Side-chain swaps in an antibody Fv designed against a Gp49-like protein

The starting design was an antibody Fv modelled against a largely helical face of the phage-derived Gp49-like protein (DUF891) from Actinomycetota. All structures and binding effects here were computed rather than measured, and may be mistaken.

Target: MADRKKSRRKPEHIDIISDVGWTVELEPEVEEWLDTLSPKEFALTLPHIERLAEQGNRLRMPASKPLGDGLFELRFDLGPVAQRVPFFFTTGRRIVLLTVFHKQRMNERTEINRARATMARCIDEGHTAEED

Starting design: VH: QVQLVQSGAEVKKPGASVKVSCKGSGYTSTLYIFHWVRQAPGQRLEWIGEIVPLINFKKYNQKFKGRVTLTVDISASTAYMELSSLRSEDTAVYYCARLDFTSPDDYKIIWGQGTLVTVSS VL: DVVMTQSPLSLPVTPGEPASISCRSSQSLLSIFGNTDLNWYLQKPGQSPQLLIYGVSNRASGVPDRFSGSGSGTDFTLKISRVEAEDVGVYYCMQATFTPSTFGQGTKVEIK

Folding the sequences together gives this model.
Amino acid sequence: MADRKKSRRKPEHIDIISDVGWTVELEPEVEEWLDTLSPKEFALTLPHIERLAEQGNRLRMPASKPLGDGLFELRFDLGPVAQRVPFFFTTGRRIVLLTVFHKQRMNERTEINRARATMARCIDEGHTAEED
Amino acid sequence: QVQLVQSGAEVKKPGASVKVSCKGSGYTSTLYIFHWVRQAPGQRLEWIGEIVPLINFKKYNQKFKGRVTLTVDISASTAYMELSSLRSEDTAVYYCARLDFTSPDDYKIIWGQGTLVTVSS
Amino acid sequence: DVVMTQSPLSLPVTPGEPASISCRSSQSLLSIFGNTDLNWYLQKPGQSPQLLIYGVSNRASGVPDRFSGSGSGTDFTLKISRVEAEDVGVYYCMQATFTPSTFGQGTKVEIK
């Protein structure tokens, strides 16, 4: 995963889902992860993102888990892999997908802390839909 | 009924750009991927890239190194592929294809009819 | 890029007889998620490609059961149990496990 300080690409603004509720934006790590997926793996993943975009803060366990302090976790399986995608809600009915990890990783607390750091940078850098 | 209709044949000079459109119809699903593929005369098929409209996610074949841009206009149900800095070796039939995700176990892909792009001086 | 190599490149057939096309990849097509995205297409003369088989062995909707796919890792096979006149065209294997997706050279099937 590339570390990009000042030149970090802003999350993609997704206008195409405004009619279904929430706009989904992707931090670079999530974009890189999606780049590794085949079309079949996309077919298994995209319905979970669509449901999150449609339901927003109404999406509940087991699909969405609150992690405290405005952080949430989208949850689903890709074959044998238990995928976790931390996200948060921001102004303008936007959802930002922050990081990706598997439940099978050694320390989930480390992954949650990493997602919080990414969320803080996203907010501080103005990577929300309200920036110019 | 779902059918992809591509824009008509184009003739371009080297250095120009071309934008090929690909219009879908008859479907209400938002879970799909548009793929773009080309076939030069007498050559194998070559993948150009894909776009996932739900999340505005794009993948590109590095061979095209920043010369290709994929977009979608959801309200018009139309995908676009723009290829810039055209060269004679870009002469090919360009295809769009849409992979629909109405069921994870039902791998449906629908192809456009193809658009011939000819690059000559 | 993953190189896909088909054999044979030309396959003259007699209607009613079986046909077999081999496809080899330069690396395993098994993803970390357990998927192998090896597909087979037929391109009939003057037409767009048509999906026959996806994920190694799954027939696409509307594809006759005389078409079957098999294989794993780096070696894959498309079989036609009984060739019909409408089966002429160029057959391509295609991998979508890794970016960029890549196609084989094509196998031209024609009636002898």
């Amino acid at each position: 995963m590339a570390d990009r300080k000042k030149s970090r690409r802003k999350p993609e603004h997704i206008d195409i889902i405004s009619d279904v509720g929430w706009t989904v934006e992707l931090e670079p790590e999530v974009e890189e992860w999606l780049d590794t997926l085949s079309p079949k793996e996309f077919a298994l993943t995209l319905p979970h993102i669509e449901r999150l975009a449609e339901q927003g803060n109404r999406l509940r366990m087991p699909a969405s888990k609150p992690l405290g302090d405005g952080l949430f976790e989208l949850r689903f399986d890709l074959g044998p892999v238990a995928q976790r995608v931390p996200f948060f809600f921001t102004t303008g009915r936007r959802i930002v997908l922050l990081t990706v990890f598997h439940k099978q990783r050694m320390n989930e607390r480390t992954e949650i802390n990493r997602a919080r750091a990414t969320m803080a940078r996203c907010i501080d850098e103005g990577h929300t839909a309200e920036e110019d | 009924q779902v059918q992809l209709v591509q824009s008509g044949a184009e003739v371009k000079k080297p250095g120009a750009s071309v934008k090929v459109s690909c219009k879908g119809s008859g479907y209400t699903s938002t879970l799909y991927i548009f793929h773009w593929v080309r076939q030069a005369p007498g050559q194998r098929l070559e993948w150009i890239g894909e776009i996932v409209p739900l999340i505005n996610f794009k993948k590109y074949n590095q061979k095209f190194k920043g010369r290709v841009t994929l977009t979608v206009d959801i309200s018009a149900s139309t995908a676009y592929m723009e290829l810039s800095s055209l060269r004679s070796e870009d002469t090919a039939v360009y295809y769009c294809a849409r992979l629909d995700f109405t069921s994870p176990d039902d791998y449906k892909i629908i192809w456009g009819q193809g658009t011939l792009v000819t690059v000559s001086s | 890029d993953v190189v896909m190599t088909q054999s044979p490149l030309s396959l003259p057939v007699t209607p009613g007889e079986p046909a077999s096309i081999s496809c080899r990849s330069s690396q395993s097509l098994l993803s970390i998620f357990g998927n192998t995205d090896l597909n087979w297409y037929l391109q009939k003369p003057g037409q767009s490609p048509q999906l026959l088989i996806y994920g190694v062995s799954n027939r696409a909707s509307g594809v006759p059961d005389r078409f079957s796919g098999s294989g794993s890792g780096t070696d894959f096979t498309l079989k036609i149990s009984r060739v019909e006149a409408e089966d002429v065209g160029v057959y391509y294997c295609m991998q979508a496990t890794f970016t960029p997706s890549t196609f084989g050279q094509g196998t031209k099937v024609e009636i002898k």

Numbering is sequential along each chain, and binder residues carry the prefix VH or VL. The VH loops laid hydrophobic side chains over target F42 and L46, flanked by hydrogen bonds from VH T30 to target E50 and from VH K59 to the backbone of target D35 and L37. VL S31 and VL N35 hydrogen-bonded to target E41, and VL D37 to target S38.

The first mutant, VH L54Y/VL D37N, showed a large predicted loss of binding against the start. VH L54 had rested on target I17, L46 and E50, while VL D37 had bonded to target S38. The mutant could not be placed reliably, so the effects of the bulkier ring and the lost charge could not be separated.

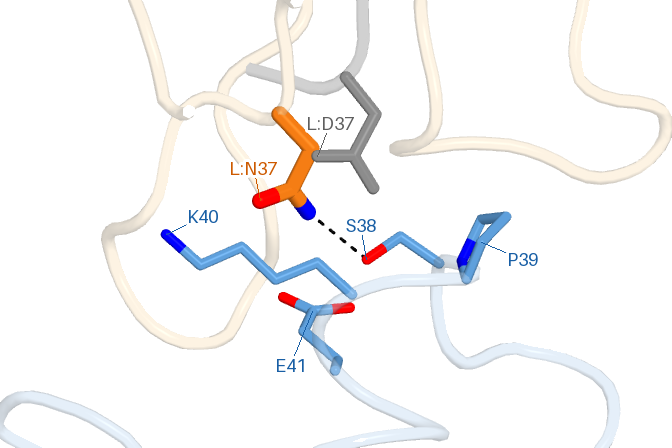
VL D37N beside target S38, P39, K40 and E41, with the old side chain gray, the new one orange and target residues blue. Here and below, any dashes link polar atoms that lie close in one sampled model; some don't hold up in repeat predictions, and the text doesn't count them.

VH N56D left predicted binding essentially unchanged. The asparagine, in CDR-H2, had no consistent partner, whereas the aspartate touched target H13. Elsewhere, VL packing against target E41 and S38 loosened, and the starting design was retained.

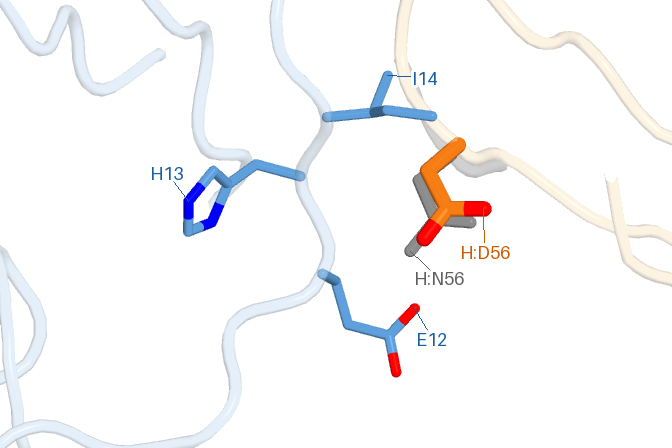
VH N56D near target E12, H13 and I14.

With VH Y107W, predicted binding was improved, and this mutant became the best design so far. The CDR-H3 tyrosine had only grazed target P39, and the tryptophan made no persistent contact in this model, while VL N35 moved its packing from target E41 to K40. These contacts did not explain the gain.

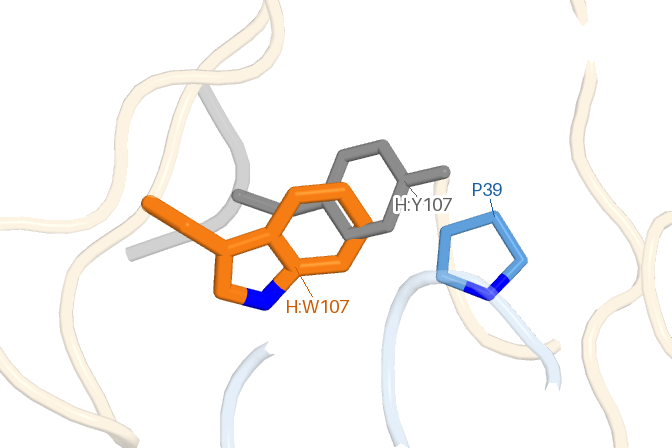
VH Y107W beside target P39.

VL A96Y, made on that background, greatly reduced predicted binding. The alanine in CDR-L3 had sat against target P39, and with tyrosine no dependable binding position emerged. A space suited to a methyl group probably could not hold an aromatic ring.

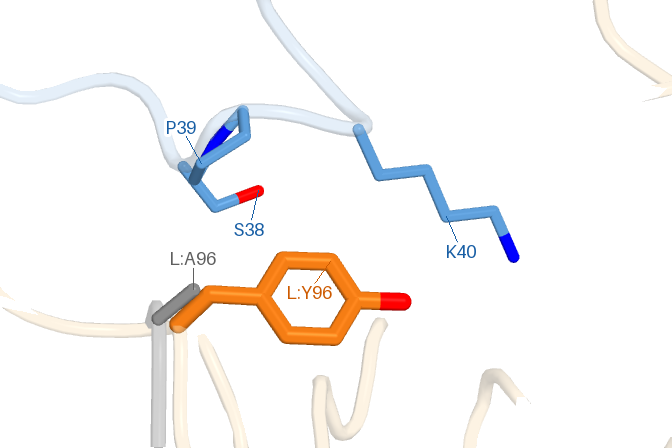
VL A96Y with target S38, P39 and K40.

VH L99F gave a predicted loss. The leucine, in CDR-H3, had brushed target P39, and the phenylalanine found no lasting contact. The ring may have fitted less well among the binder's own loops, but so small a contact change left the cause unclear.

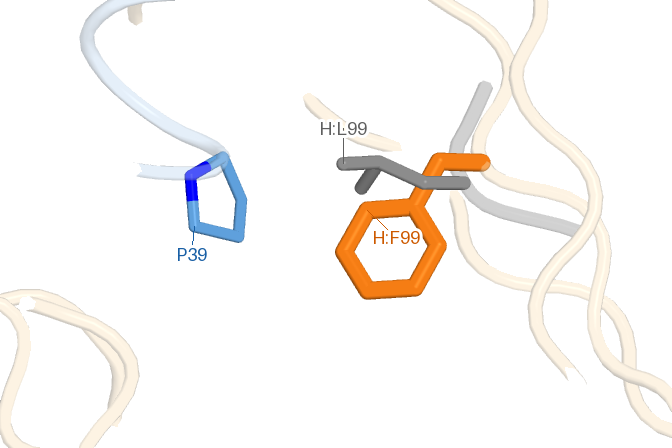
VH L99F near target P39.

For VL S31T/D37H, predicted binding was reduced. These CDR-L1 positions gave up their hydrogen bonds to target E41 and S38. Instead, the threonine leaned on target T36 and the histidine bonded to the backbone of target D35 and T36. The Fv shifted, giving VH K59 a salt bridge to target D35 but lifting VH V52 off target F42 and L46. The new contacts apparently did not make up for the old, although neither swap was tested alone.

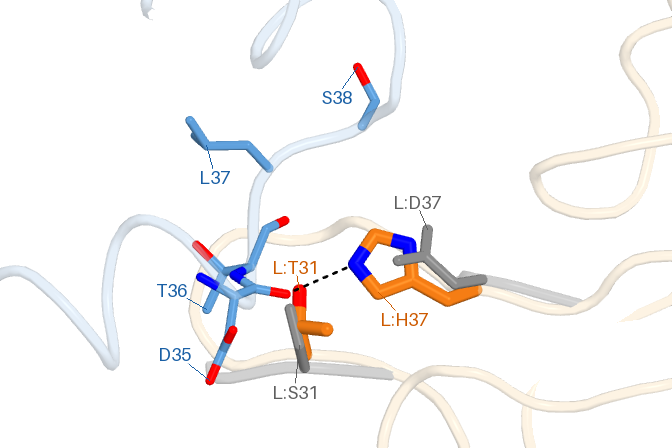
VL S31T/D37H with target D35, T36, L37 and S38, the earlier binder superimposed on the new pose.

VH T102I/VL F33Y produced a predicted gain, and both swaps were carried forward with VH Y107W. Neither side chain at VH 102 steadily engaged the target. VL Y33 preserved the phenylalanine's packing against target L37, E41, L78 and V81 and added a hydrogen bond to target W33. Elsewhere, VL N35 bonded to target K40, while VH T30 and VH L31 let go of target E50. A hydroxyl plausibly suited this hydrophobic patch with a polar partner at its edge, but the gain belonged to the pair.

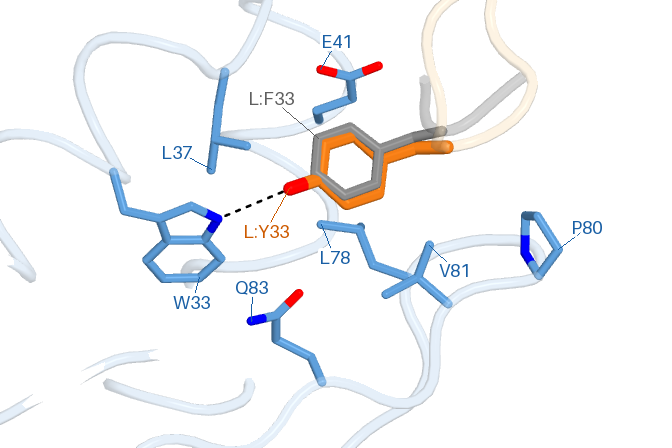
VL F33Y among target W33, L37, E41, L78, P80, V81 and Q83.

VH F57Y/K59N reduced predicted binding relative to the best design so far. The tyrosine remained against target L34, D35 and F42, reached E31 and formed hydrogen bonds to D35. The shorter asparagine still touched target D35 but lacked the lysine's bonds to the backbone of D35 and L37. Losing that reach may have outweighed the new bonds, though the swaps were not separated.

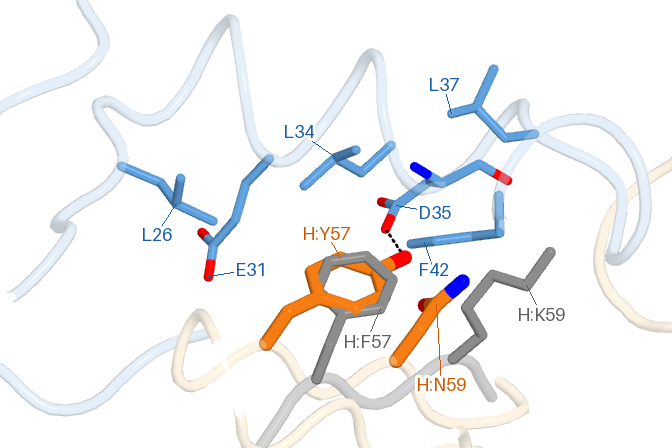
VH F57Y/K59N with target L26, E31, L34, D35, L37 and F42.

VH H35F/VL S31Y brought a large predicted loss. VH H35 had made glancing contact with target P39, and the phenylalanine had no regular partner. At VL 31, the serine's hydrogen bond to target E41 gave way to tyrosine bonding and packing at target T36, and the Fv moved. The tyrosine may have been too long for the original arrangement, but the VH swap could also have contributed.

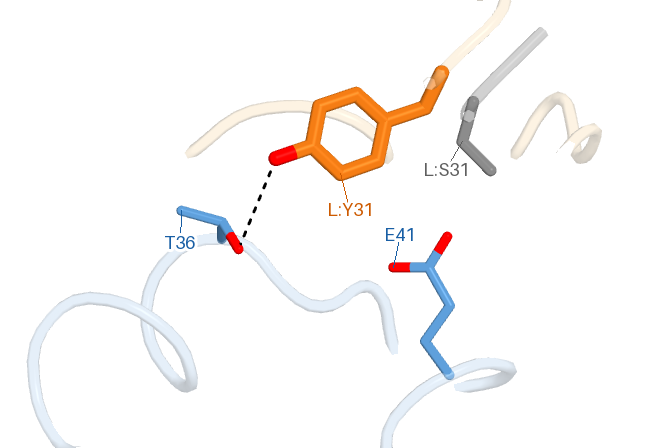
VL S31Y with target T36 and E41.

In VH I33V/F57I, predicted binding was sharply reduced. VH 33 lost its faint contact with target P39. At VH 57, where the ring had spanned target L34, D35 and F42, isoleucine reached only L34. Together, the smaller side chains probably left this surface less well covered.

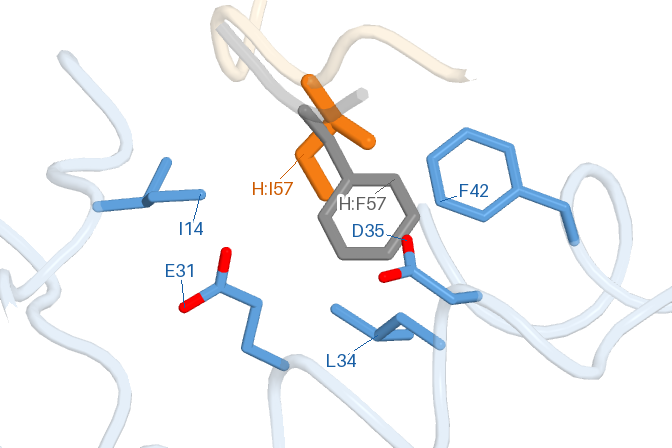
VH F57I with target I14, E31, L34, D35 and F42.

VH I109E improved predicted binding and was added to the best design so far. Neither isoleucine nor glutamate at this CDR-H3 position held a contact with the target. However, VH T30 regained its bond to target E50 and VH L31 returned to P47 and E50, leaving A43, while VH I55 withdrew from target F42 and L46. The effect was presumably indirect, perhaps through loop conformation.

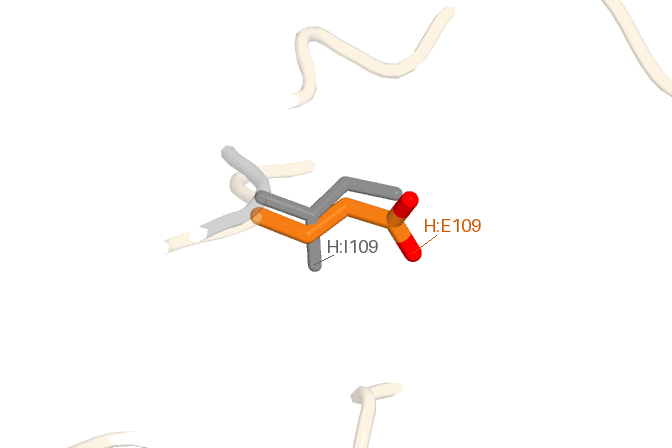
VH I109E, with the earlier binder superimposed on the new pose and no target residue near enough to draw.

The mutant VH V52I/P104R showed a predicted loss. VH V52 had touched both target F42 and L46, whereas isoleucine met only F42. Arginine kept the proline's contact with target L44 but not its backbone hydrogen bond to K40, and the CDR-H1 contacts with target P47 and E50 disappeared. Proline's rigidity may have helped to shape CDR-H3, although either swap could have been responsible.

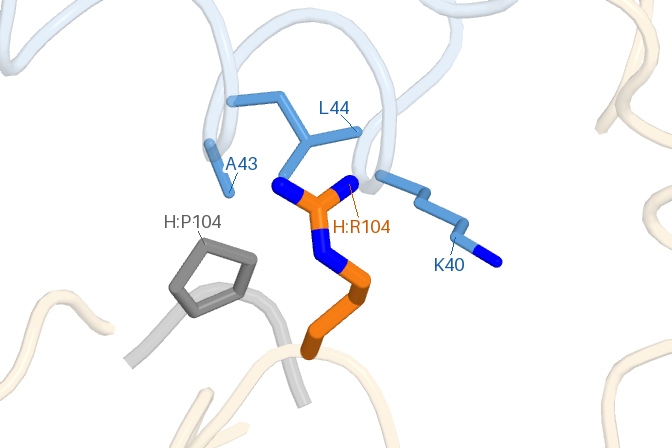
VH P104R beside target K40, A43 and L44.

After VL S31N, predicted binding was about the same, and the swap was not kept. Asparagine maintained the hydrogen bond to target E41, although VL D37 lost its packing against target K40 and VL T99 its bond to the backbone of target D35. Both earlier mutants at VL 31 had lost the E41 bond, which suggested that it mattered, though each carried a second swap.

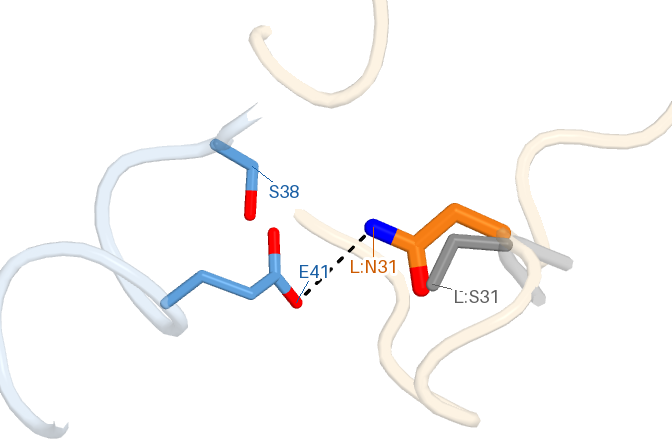
VL S31N with target S38 and E41.

VH W107G led to a large predicted loss. In the best design so far, the tryptophan had come to lie against target P39, K40 and A43. Glycine removed that packing, and CDR-H1 also lost hold of target P47 and E50. With tryptophan favored over both tyrosine and glycine, the position appeared to reward a broad ring, which may also have braced the loop.

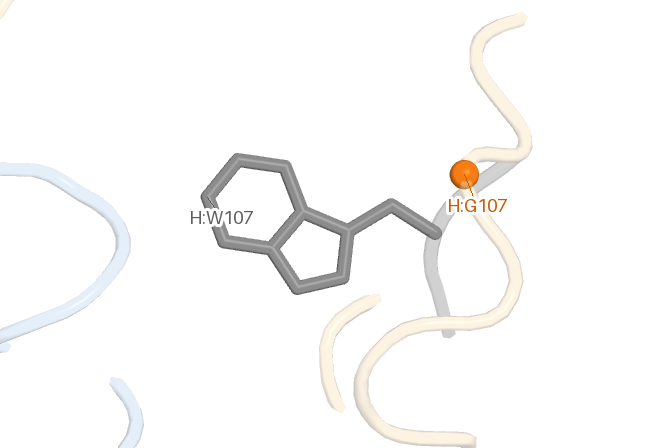
VH W107G, with the earlier binder overlaid on the new pose and no target residue within drawing distance.

The best design overall was VH T102I/Y107W/I109E with VL F33Y. Its predicted binding was greatly improved over the start, and its interface was modelled with confidence.

Final design: VH: QVQLVQSGAEVKKPGASVKVSCKGSGYTSTLYIFHWVRQAPGQRLEWIGEIVPLINFKKYNQKFKGRVTLTVDISASTAYMELSSLRSEDTAVYYCARLDFISPDDWKEIWGQGTLVTVSS VL: DVVMTQSPLSLPVTPGEPASISCRSSQSLLSIYGNTDLNWYLQKPGQSPQLLIYGVSNRASGVPDRFSGSGSGTDFTLKISRVEAEDVGVYYCMQATFTPSTFGQGTKVEIK

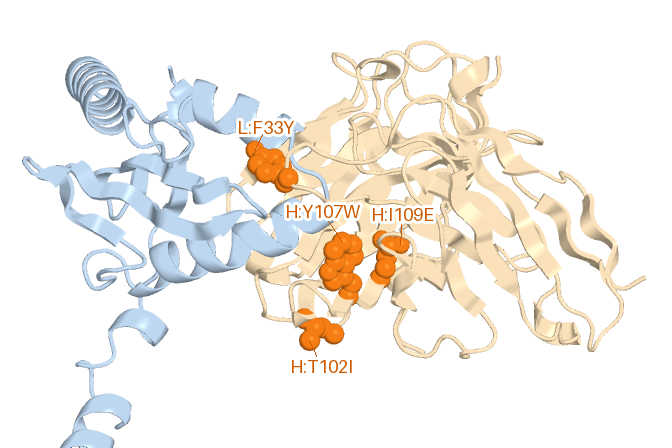
The final complex, with the target pale blue, the binder pale orange and side chains that differ from the start shown as orange spheres.

Overall, the predictions favored hydrophobic cover of target L34, F42 and L46, supplied by VH L31, V52, L54, I55, F57 and F101. They preferred tryptophan at VH 107 over target P39, K40 and A43, and glutamate at VH 109, outside the contact surface. Tyrosine at VL 33, bonding to target W33, was favored in company with VH I102. The preferred polar anchors were serine or asparagine at VL 31 for target E41, aspartate at VL 37 for target S38, and lysine at VH 59 for the backbone of target D35 and L37. The predictions disfavored aromatic bulk at VL 96 or VH 99 beside target P39, and removal of the VH 107 ring. On the weaker evidence of paired swaps, they also argued against disturbing the polar anchors or replacing VH F57 or VH P104.